# Reading a Binding Site Swap by Swap: A Minibinder Against a DUF29 Domain

How does a small helical protein hold a surface that is greasy in some places and charged in others? The target is a DUF29 domain-containing protein from Cyanophyceae. Its site offers aromatic and oily side chains (F67, Y71, L90, Y93, W103), acidic ones (E64, D86, E89), and a loop, residues 86 to 94, whose backbone can also form hydrogen bonds. A binder must match each patch with suitable chemistry.

All structures and outcomes here are computed by a model; nothing has been measured in a laboratory.

Target sequence: MEDLAKNEKRRVRSLLEQIIRHLLLYQYWDLEKQRNTNHCAAEIISFRNQVNEDLSANLRNYLEKNFSIIYSNGLDYVKAKTDLTDLPELCPYTLEQILDKNWLP

The binder has 73 residues. Its helix 2 lies near target helix residues E64 to Y71, its helix 3 runs along D86 to L90, and the loop after helix 3 meets P92 to T94, Q97, W103 and P105.

Starting binder sequence: MSEEFERELEEFLRYLERRGAEGHAVYRQAYEALRAADGDPARIRRLLRQAARAKVDPEMRRRARRALRALEQ

Modelled complex:
């Protein structure tokens, strides 16, 4: 029981990190540097579909409690992938925005 | 730093603390980062700029901009 819940938490955390990663790339790399946005938008759609498929109230609470670490990991990835210098230390999105299939920055 | 800036920053911190207490981690994150930046004006300025541009909500942006303008006077 505890191991199954731990596996689900690990999965949704990884999916949220992927969404955050692509939102940052979408906003700060694609839009602000006048790059094509199609790849990031498609990845965001795909990861949102996966995370929203099985998201429970307990898993949503888990994401809120671990929000800072999840954001920091997504930020570290984008810093390593790009030469961007203006990436925010503070997550610029709410969890609701990150999960919302109808929202992009 | 001016008395106006300290007042605006305190008002912003109170706002962030209230919203964080409602369970929204993004406000708690901002609150804790600004508290940790006490005595570091350059970091406070960077954090306020980030909050002023964040998509989180208009009230956060408005309050951050007020504090930022007061800091820059």
């Amino acid at each position: 029981m505890e191991d199954l819940a731990k596996n689900e938490k690990r999965r949704v955390r990884s999916l949220l990190e992927q969404i955050i990663r692509h939102l940052l790339l979408y906003q700060y790399w694609d839009l602000e540097k006048q790059r094509n946005t199609n790849h990031c938008a498609a990845e965001i759609i795909s990861f949102r579909n996966q995370v929203n498929e099985d998201l429970s109230a307990n898993l949503r609470n888990y994401l809120e409690k671990n929000f800072s670490i999840i954001y920091s990991n997504g930020l570290d990835y984008v810093k390593a992938k790009t030469d961007l210098t203006d990436l925010p230390e503070l997550c610029p999105y709410t969890l609701e925005q990150i999960l919302d299939k109808n929202w992009l920055p | 730093m001016s008395e106006e800036f300290e007042r605006e920053l305190e008002e912003f911190l109170r706002y962030l603390e209230r919203r964080g207490a409602e369970g929204h981690a993004v406000y708690r994150q901002a609150y804790e980062a600004l508290r940790a930046a006490d005595g570091d004006p350059a970091r406070i300025r960077r954090l306020l700029r980030q909050a002023a541009r964040a998509k989180v909500d208009p009230e956060m942006r408005r309050r951050a901009r007020r504090a930022l303008r007061a800091l820059e006077q």

Each trial applies its swaps to the working design, the best binder so far.

## Trial 1: H24→Q, Q50→D, K55→H

Are these three binder swaps together, in the loop before helix 2, in helix 3 and in the loop after it, likely to gain or lose affinity?

Result: A gain is predicted, and all three are carried forward. D50 keeps the side-chain hydrogen bonds to the backbone of target E89 and L90 that Q50 made. H55 keeps K55's backbone bonds to P92 and Q97 and its packing on W103 and P105, and adds Y93. An aromatic ring plausibly suits these aromatic neighbors, but the trial cannot divide the credit.

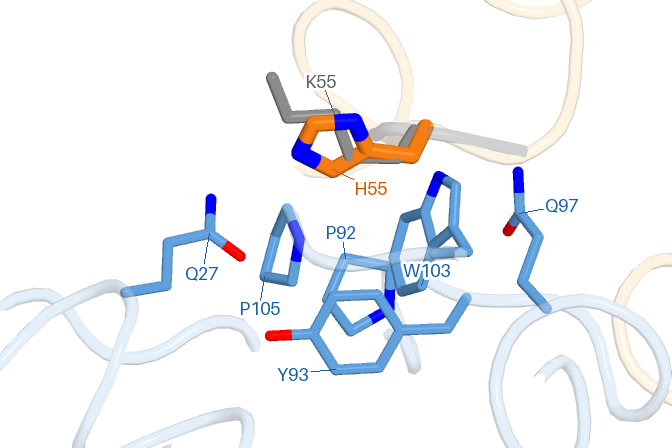
The K55→H swap, with the old side chain gray, the new one orange and target residues Q27, P92, Y93, Q97, W103 and P105 blue. In every panel, a dashed line is a polar contact in that particular model; some don't hold up in repeat predictions, and the text doesn't count them.

## Trial 2: A30→N, L47→Y, A54→M

If the budget covers only variants that improve binding, does this trio in helix 2, helix 3 and the following loop qualify?

Result: It doesn't; predicted binding drops by a large margin, and the working design stays. N30 and Y47 still pack on target L90, and M54 touches both L90 and P92. However, R43's salt bridge with E89 passes to R46, and D50 loses its bond to L90's backbone. The bulkier side chains may crowd this area, though no single swap can be blamed.

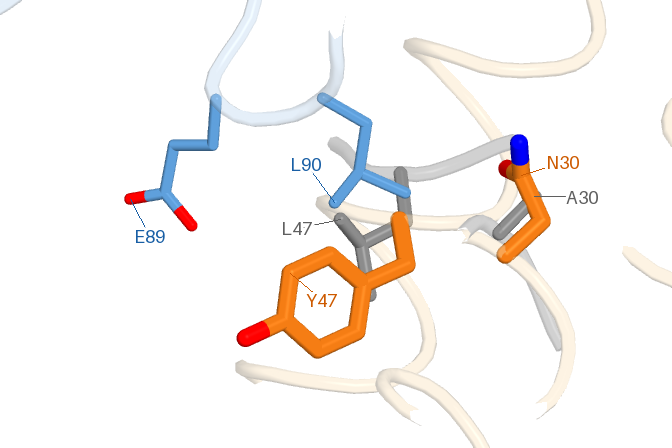
The L47→Y and A30→N swaps beside target residues E89 and L90.

## Trial 3: Q24→Y, V26→L, H55→F

Does the variant with these swaps, one on the loop before helix 2, one in helix 2 and one on the later loop, hold the target more tightly?

Result: Seemingly not; its grip is predicted to loosen greatly, and the swaps are dropped. Before, V26 packs on target F67 and T94, while H55 packs on Y93, W103 and P105. Afterwards the model cannot place the binder reliably, so new contacts cannot be read. All three replacements are larger than what they replace, which may be part of the trouble.

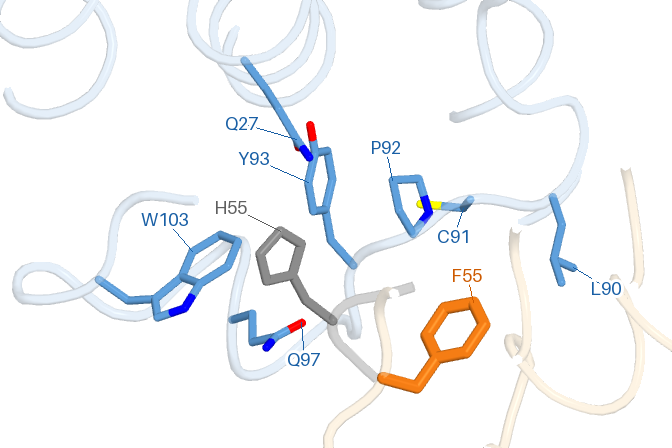
The H55→F swap near target residues Q27, L90, C91, P92, Y93, Q97 and W103.

## Trial 4: R43→K, D50→Y, A54→N

Is the variant with two helix 3 swaps and one in the loop beyond going to bind the target worse?

Result: Yes, much worse by prediction, so the working design is unchanged. R43 had a salt bridge with target E89, D50 bonded to the backbone of E89 and L90, and A54 packed on P92. The variant's placement is uncertain. K43 keeps the positive charge, so charge loss there is not the explanation; Y50 gives up D50's compact acidic group, a possible cause.

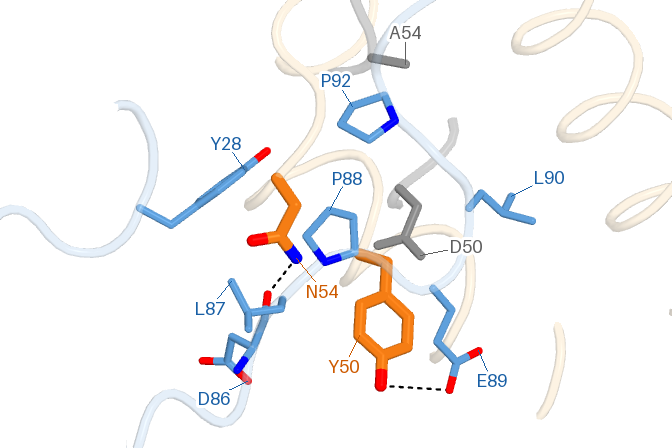
The D50→Y and A54→N swaps near target residues Y28, D86, L87, P88, E89, L90 and P92.

## Trial 5: Q24→L, A33→D

Is this pair, in the loop before helix 2 and within helix 2, likely to gain or lose affinity?

Result: A large loss is expected, and neither swap is kept. Both positions were at the fringe: Q24 lightly met target E64 and T94, and A33 grazed L90. The variant has no dependable placement. One plausible problem is D33, which would bring a charge near oily L90, but L24 changed at the same time.

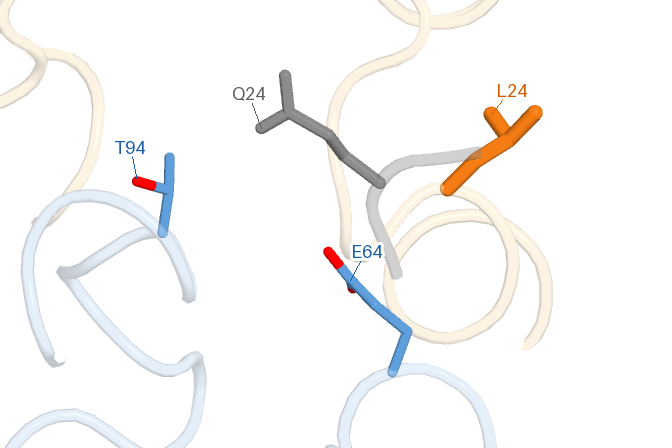
The Q24→L swap, laid onto the earlier design's pose, near target residues E64 and T94.

## Trial 6: Q29→M, R43→N, L47→K

With money only for improvements, would this set of one helix 2 swap and two helix 3 swaps earn a place?

Result: It wouldn't; predicted binding falls sharply, and the working design stands. Q29's side chain had bonded to the backbone of target C91, R43 had paired with E89, and L47 had packed on E89 and L90. M29 cannot replace that hydrogen bond well, N43 lacks R43's charge, and K47 puts a charge where an oily side chain sat. The variant's pose is unclear, and the shares cannot be separated.

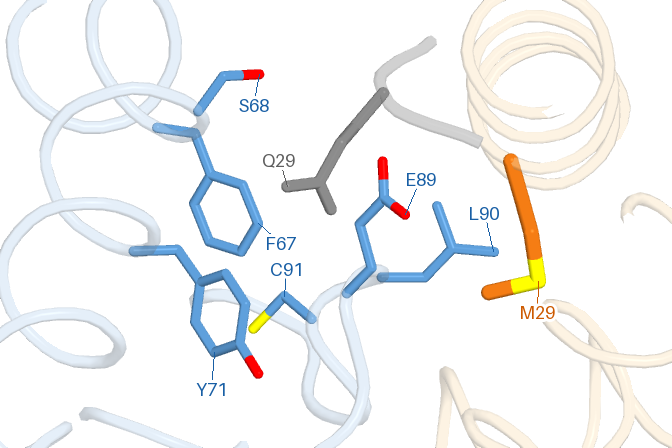
The Q29→M swap, laid onto the earlier design's pose, near target residues F67, S68, Y71, E89, L90 and C91.

## Trial 7: L47→V

Does this lone helix 3 swap make the binder hold on more tightly?

Result: Seemingly not; a much looser grip is predicted, and L47 remains. V47 still packs on target L90 but no longer on E89. Around it, R46 takes over the salt bridge with E89 from R43, and V26 loses its packing on F67. Valine is smaller than leucine, so it probably covers less of the oily surface.

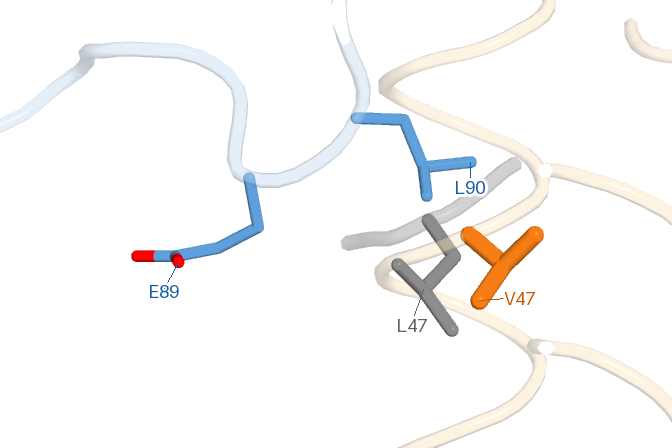
The L47→V swap beside target residues E89 and L90.

## Trial 8: A25→G, Q29→N

Is the variant with these two helix 2 swaps going to bind the target worse?

Result: No, better by prediction, and both swaps join the working design. G25 keeps the backbone hydrogen bond to target E64 but gives up A25's packing on E64 and F67. N29 keeps the side-chain bond to C91's backbone and adds a bond to S68. That extra polar contact may help, but the pair was tested together.

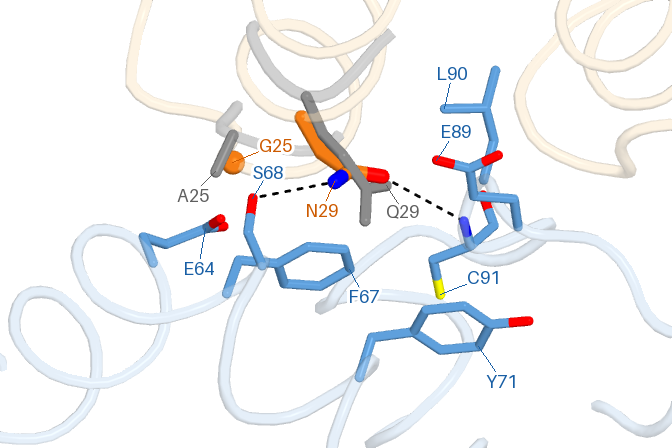
The Q29→N and A25→G swaps near target residues E64, F67, S68, Y71, E89, L90 and C91.

## Trial 9: V26→F, N29→V, D50→Y

Are these swaps, two in helix 2 and one in helix 3, likely to gain or lose affinity?

Result: A large loss is predicted, and none is carried forward. N29 had bonded to target S68 and to C91's backbone, and D50 to the backbone of E89 and L90. V29 has no side-chain group for such bonds, a likely cost. The new pose is not trustworthy, and F26 and Y50 add bulk as well, so the cause stays shared.

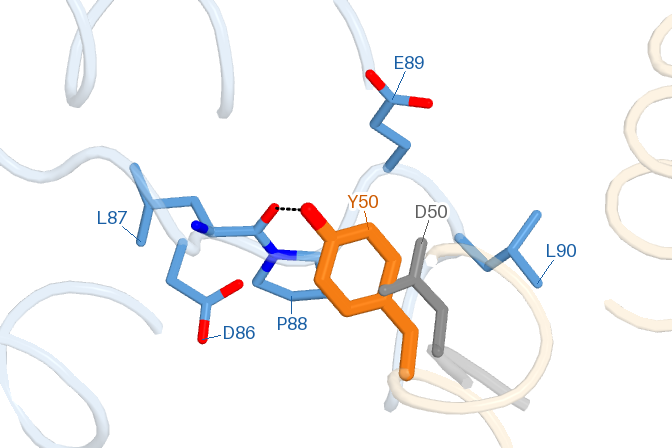
The D50→Y swap near target residues D86, L87, P88, E89 and L90.

## Trial 10: Q24→R, R53→A

If only improvements are worth paying for, does this pair, in the loop before helix 2 and in helix 3, qualify?

Result: It doesn't; predicted binding is about flat, so the working design is kept. R24 still makes only light contact, now with target E64 and E96. A53 loses R53's salt bridge with D86. That bridge may contribute little, although a small benefit from R24 could be hiding its loss.

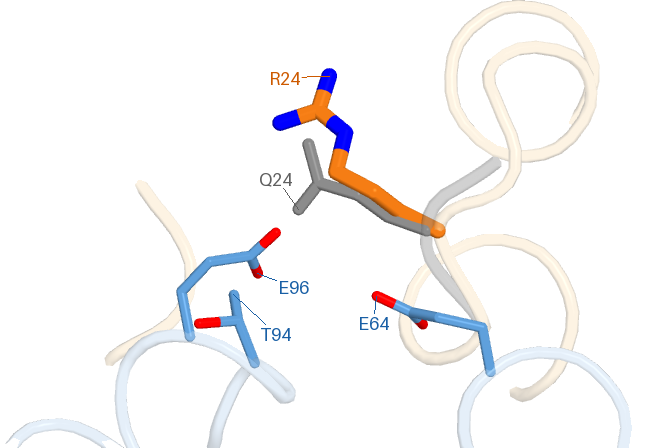
The Q24→R swap near target residues E64, T94 and E96.

## Trial 11: G23→A

Does this single swap, in the loop just before helix 2, tighten the hold on the target?

Result: Seemingly not; a looser grip is predicted, and G23 is retained. Residue 23 brushes target E64 both before and after. Nearby, N29 loses its bond to S68, while V56 gains packing on Y93. These contacts do not clearly explain the drop; the loop may simply have little room for alanine's added bulk.

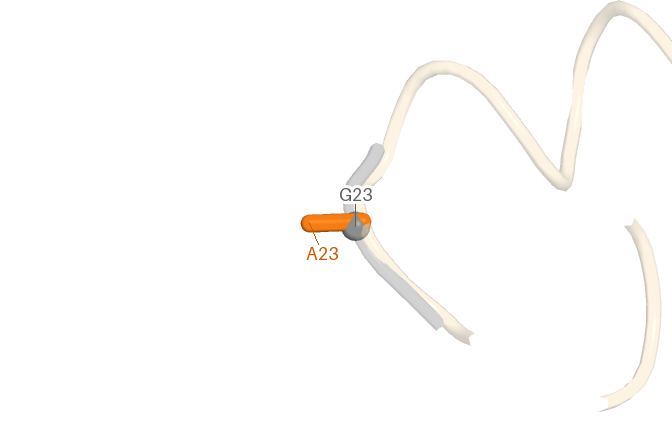
The G23→A swap, with no target residue close enough to be drawn.

## Trial 12: N29→K

Is the variant with this one helix 2 swap going to bind the target worse?

Result: Yes, far worse by prediction, and N29 stays. N29 had bonded to target S68 and to the backbone of C91. With K29 the model finds no pose it can trust. Lysine is longer and carries a positive charge, and it seems a poor substitute for a compact, neutral polar group here.

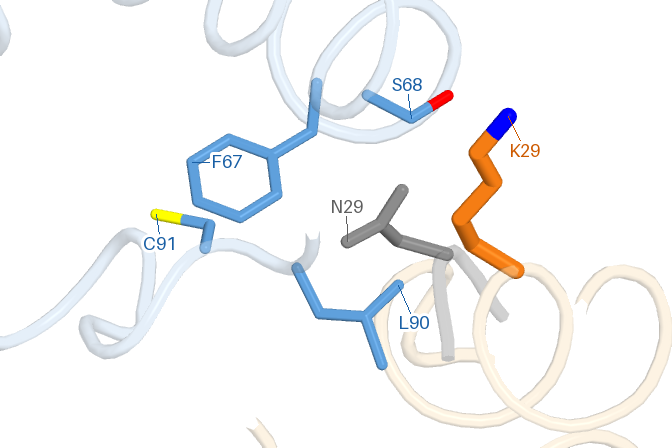
The N29→K swap near target residues F67, S68, L90 and C91.

## Trial 13: E32→D, R49→Y, R53→K

Are these swaps, one in helix 2 and two in helix 3, likely to gain or lose affinity?

Result: Likely neither; affinity is predicted to hold, and the working design stays. Position 32 was only grazing target S68, and position 49 has no steady contact before or after. K53 loses R53's salt bridge with D86 despite keeping the charge. The flat outcome suggests that these edge positions matter little, at least in combination.

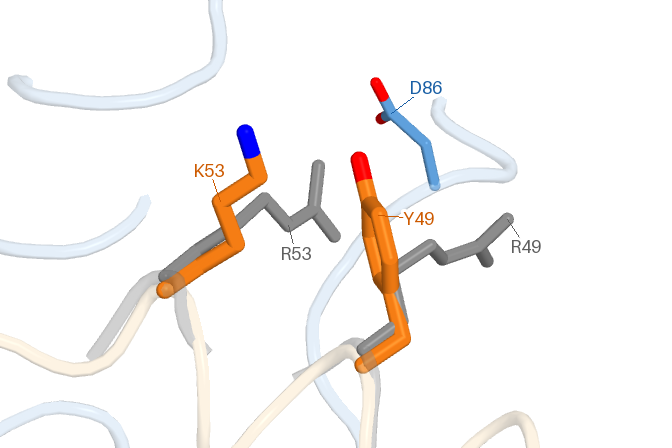
The R53→K and R49→Y swaps near target residue D86.

## Trial 14: V26→T

Under a budget for better binders only, does this helix 2 swap make the cut?

Result: It doesn't; predicted binding goes down by a large margin, and V26 remains. T26 packs on the same target residues, F67 and T94, and even adds side-chain bonds to the backbone of C91 and Y93. In the later loop, A54 loses its packing on P92. The contact list alone does not account for so big a drop; threonine's greater polarity may be a poor match for this spot.

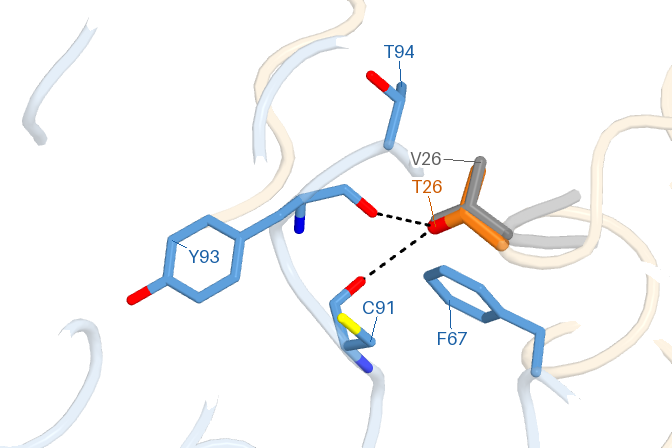
The V26→T swap near target residues F67, C91, Y93 and T94.

## Trial 15: Q24→M, A54→E

Would the variant with these swaps, one in each of the two contacting loops, hold on more tightly?

Result: Seemingly not; its grip is predicted to loosen greatly, and both swaps are set aside. Q24 made light contact with target E64 and T94, and A54 packed on P92. The variant cannot be placed with confidence. E54 would set a larger, charged side chain against a nonpolar proline, a plausible but unisolated cause.

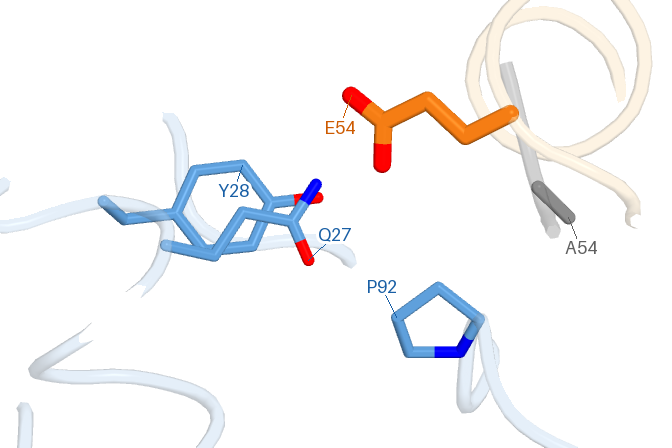
The A54→E swap, laid onto the earlier design's pose, near target residues Q27, Y28 and P92.

## Trial 16: V26→T, N29→L

Is the variant with this helix 2 pair going to bind the target worse?

Result: Yes, much worse by prediction, and the working design is unchanged. L29 packs on target F67, S68, Y71 and L90 but loses N29's bonds to S68 and C91's backbone. T26 behaves as it did alone, when it already cost a great deal. More oily contact at position 29 evidently does not rescue the variant.

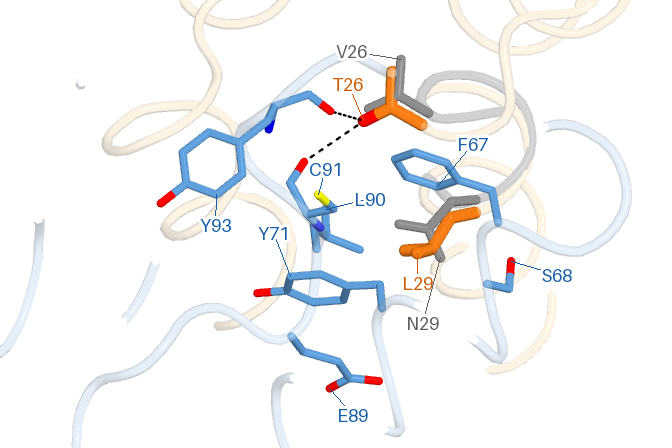
The N29→L and V26→T swaps near target residues F67, S68, Y71, E89, L90, C91 and Y93.

## Trial 17: L47→I, R49→M, H55→F

Are these swaps, two in helix 3 and one in the loop after it, likely to gain or lose affinity?

Result: A large loss is predicted, so all three are dropped. I47 only grazes target L90, where L47 had packed on both E89 and L90. F55 keeps just a light touch on P92, losing H55's bonds to Q27, P92 and Q97 and its packing on Y93, W103 and P105. Being aromatic is apparently not enough at position 55, though I47 may share the blame.

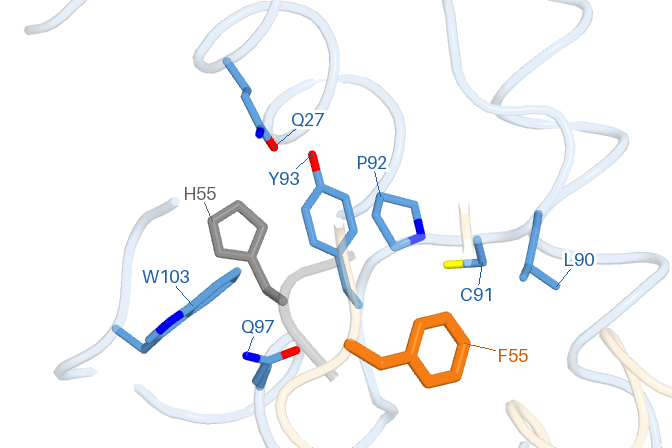
The H55→F swap near target residues Q27, L90, C91, P92, Y93, Q97 and W103.

## Trial 18: L47→A, R49→I, D50→V

If only stronger binders can be funded, does this helix 3 trio qualify?

Result: It doesn't; predicted binding falls steeply, and the working design stays. L47 had packed on target E89 and L90, and D50 had bonded to their backbone. A47 offers less oily surface, and V50 has no side-chain group for those bonds. Both losses probably hurt, but the pose is unreliable and the swaps came together.

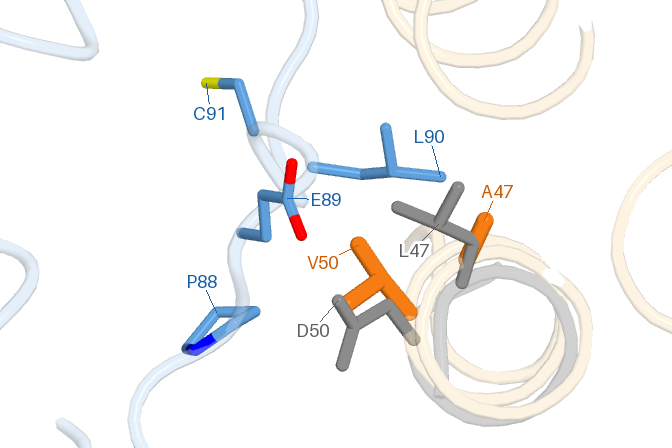
The D50→V and L47→A swaps, laid onto the earlier design's pose, near target residues P88, E89, L90 and C91.

## Trial 19: N29→Q

Does this single helix 2 swap, which restores the starting residue, give a tighter hold on the target?

Result: Seemingly yes; a gain is predicted, and Q29 becomes part of the working design. It gives up N29's bond to target S68 but still packs there, keeps the bond to C91's backbone and adds packing on L90. Glutamine is longer than asparagine yet equally neutral and polar, which may let it serve both needs.

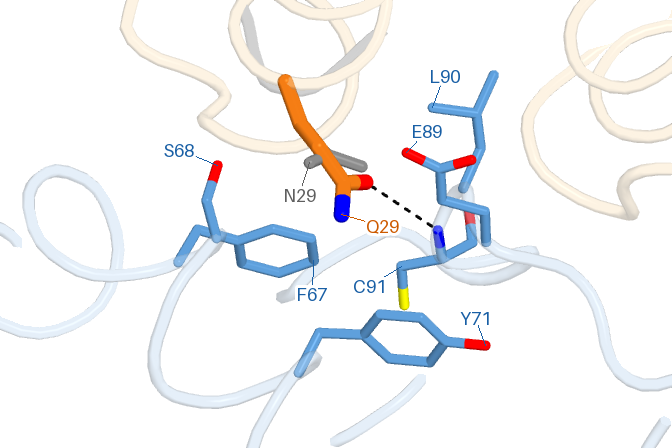
The N29→Q swap near target residues F67, S68, Y71, E89, L90 and C91.

## The best design

The variant from Trial 19 is the overall best, predicted to bind far better than the start. It differs from the start by four swaps: H24→Q, A25→G, Q50→D and K55→H.

Final binder sequence: MSEEFERELEEFLRYLERRGAEGQGVYRQAYEALRAADGDPARIRRLLRDAARAHVDPEMRRRARRALRALEQ

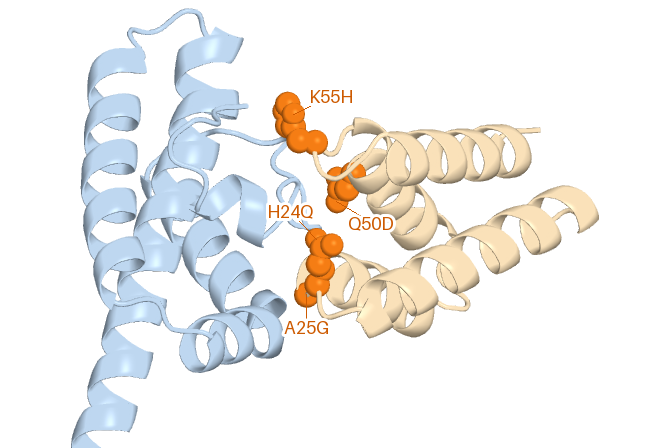
The whole final complex, with the target pale blue, the binder pale orange and the side chains that differ from the start shown as orange spheres.

## What this target wants from a binder

In helix 2, the predictions favor valine at position 26, against target F67 and T94; threonine alone fails badly, and leucine and phenylalanine fail in company. Position 29 wants a neutral polar side chain that reaches C91's backbone. Glutamine beats asparagine, lysine fails alone, and oily replacements fail in combinations. Glycine at 25 looks favorable, since the final design differs from the Trial 1 winner only there, though its contacts don't show why. G23 is best left alone.

In helix 3, leucine at 47 should cover L90: valine fails alone, and every other replacement fails in company. Aspartate at 50 bonds to the backbone of E89 and L90, and variants with tyrosine or valine there do poorly. Arginine at 43 pairs with E89 and is worth keeping, though its swaps were never tested alone. The pairing of R53 with D86 seems less critical, as two combinations without it hold steady.

In the loop after helix 3, small alanine at 54 suits P92, and histidine at 55 combines packing with hydrogen bonds. Larger or polar swaps at 54, and phenylalanine at 55, appear only in losing combinations, so the advice there is cautious. At position 24, the polar residues glutamine and arginine are tolerated, while variants carrying tyrosine, leucine or methionine fare badly.

Overall, the predictions favor a snug oily core around L90 and F67, ringed by neutral or acidic groups that bond to the loop's backbone. They advise against added bulk or misplaced charge in that core, and against counting contacts alone: T26 gained hydrogen bonds and still lost.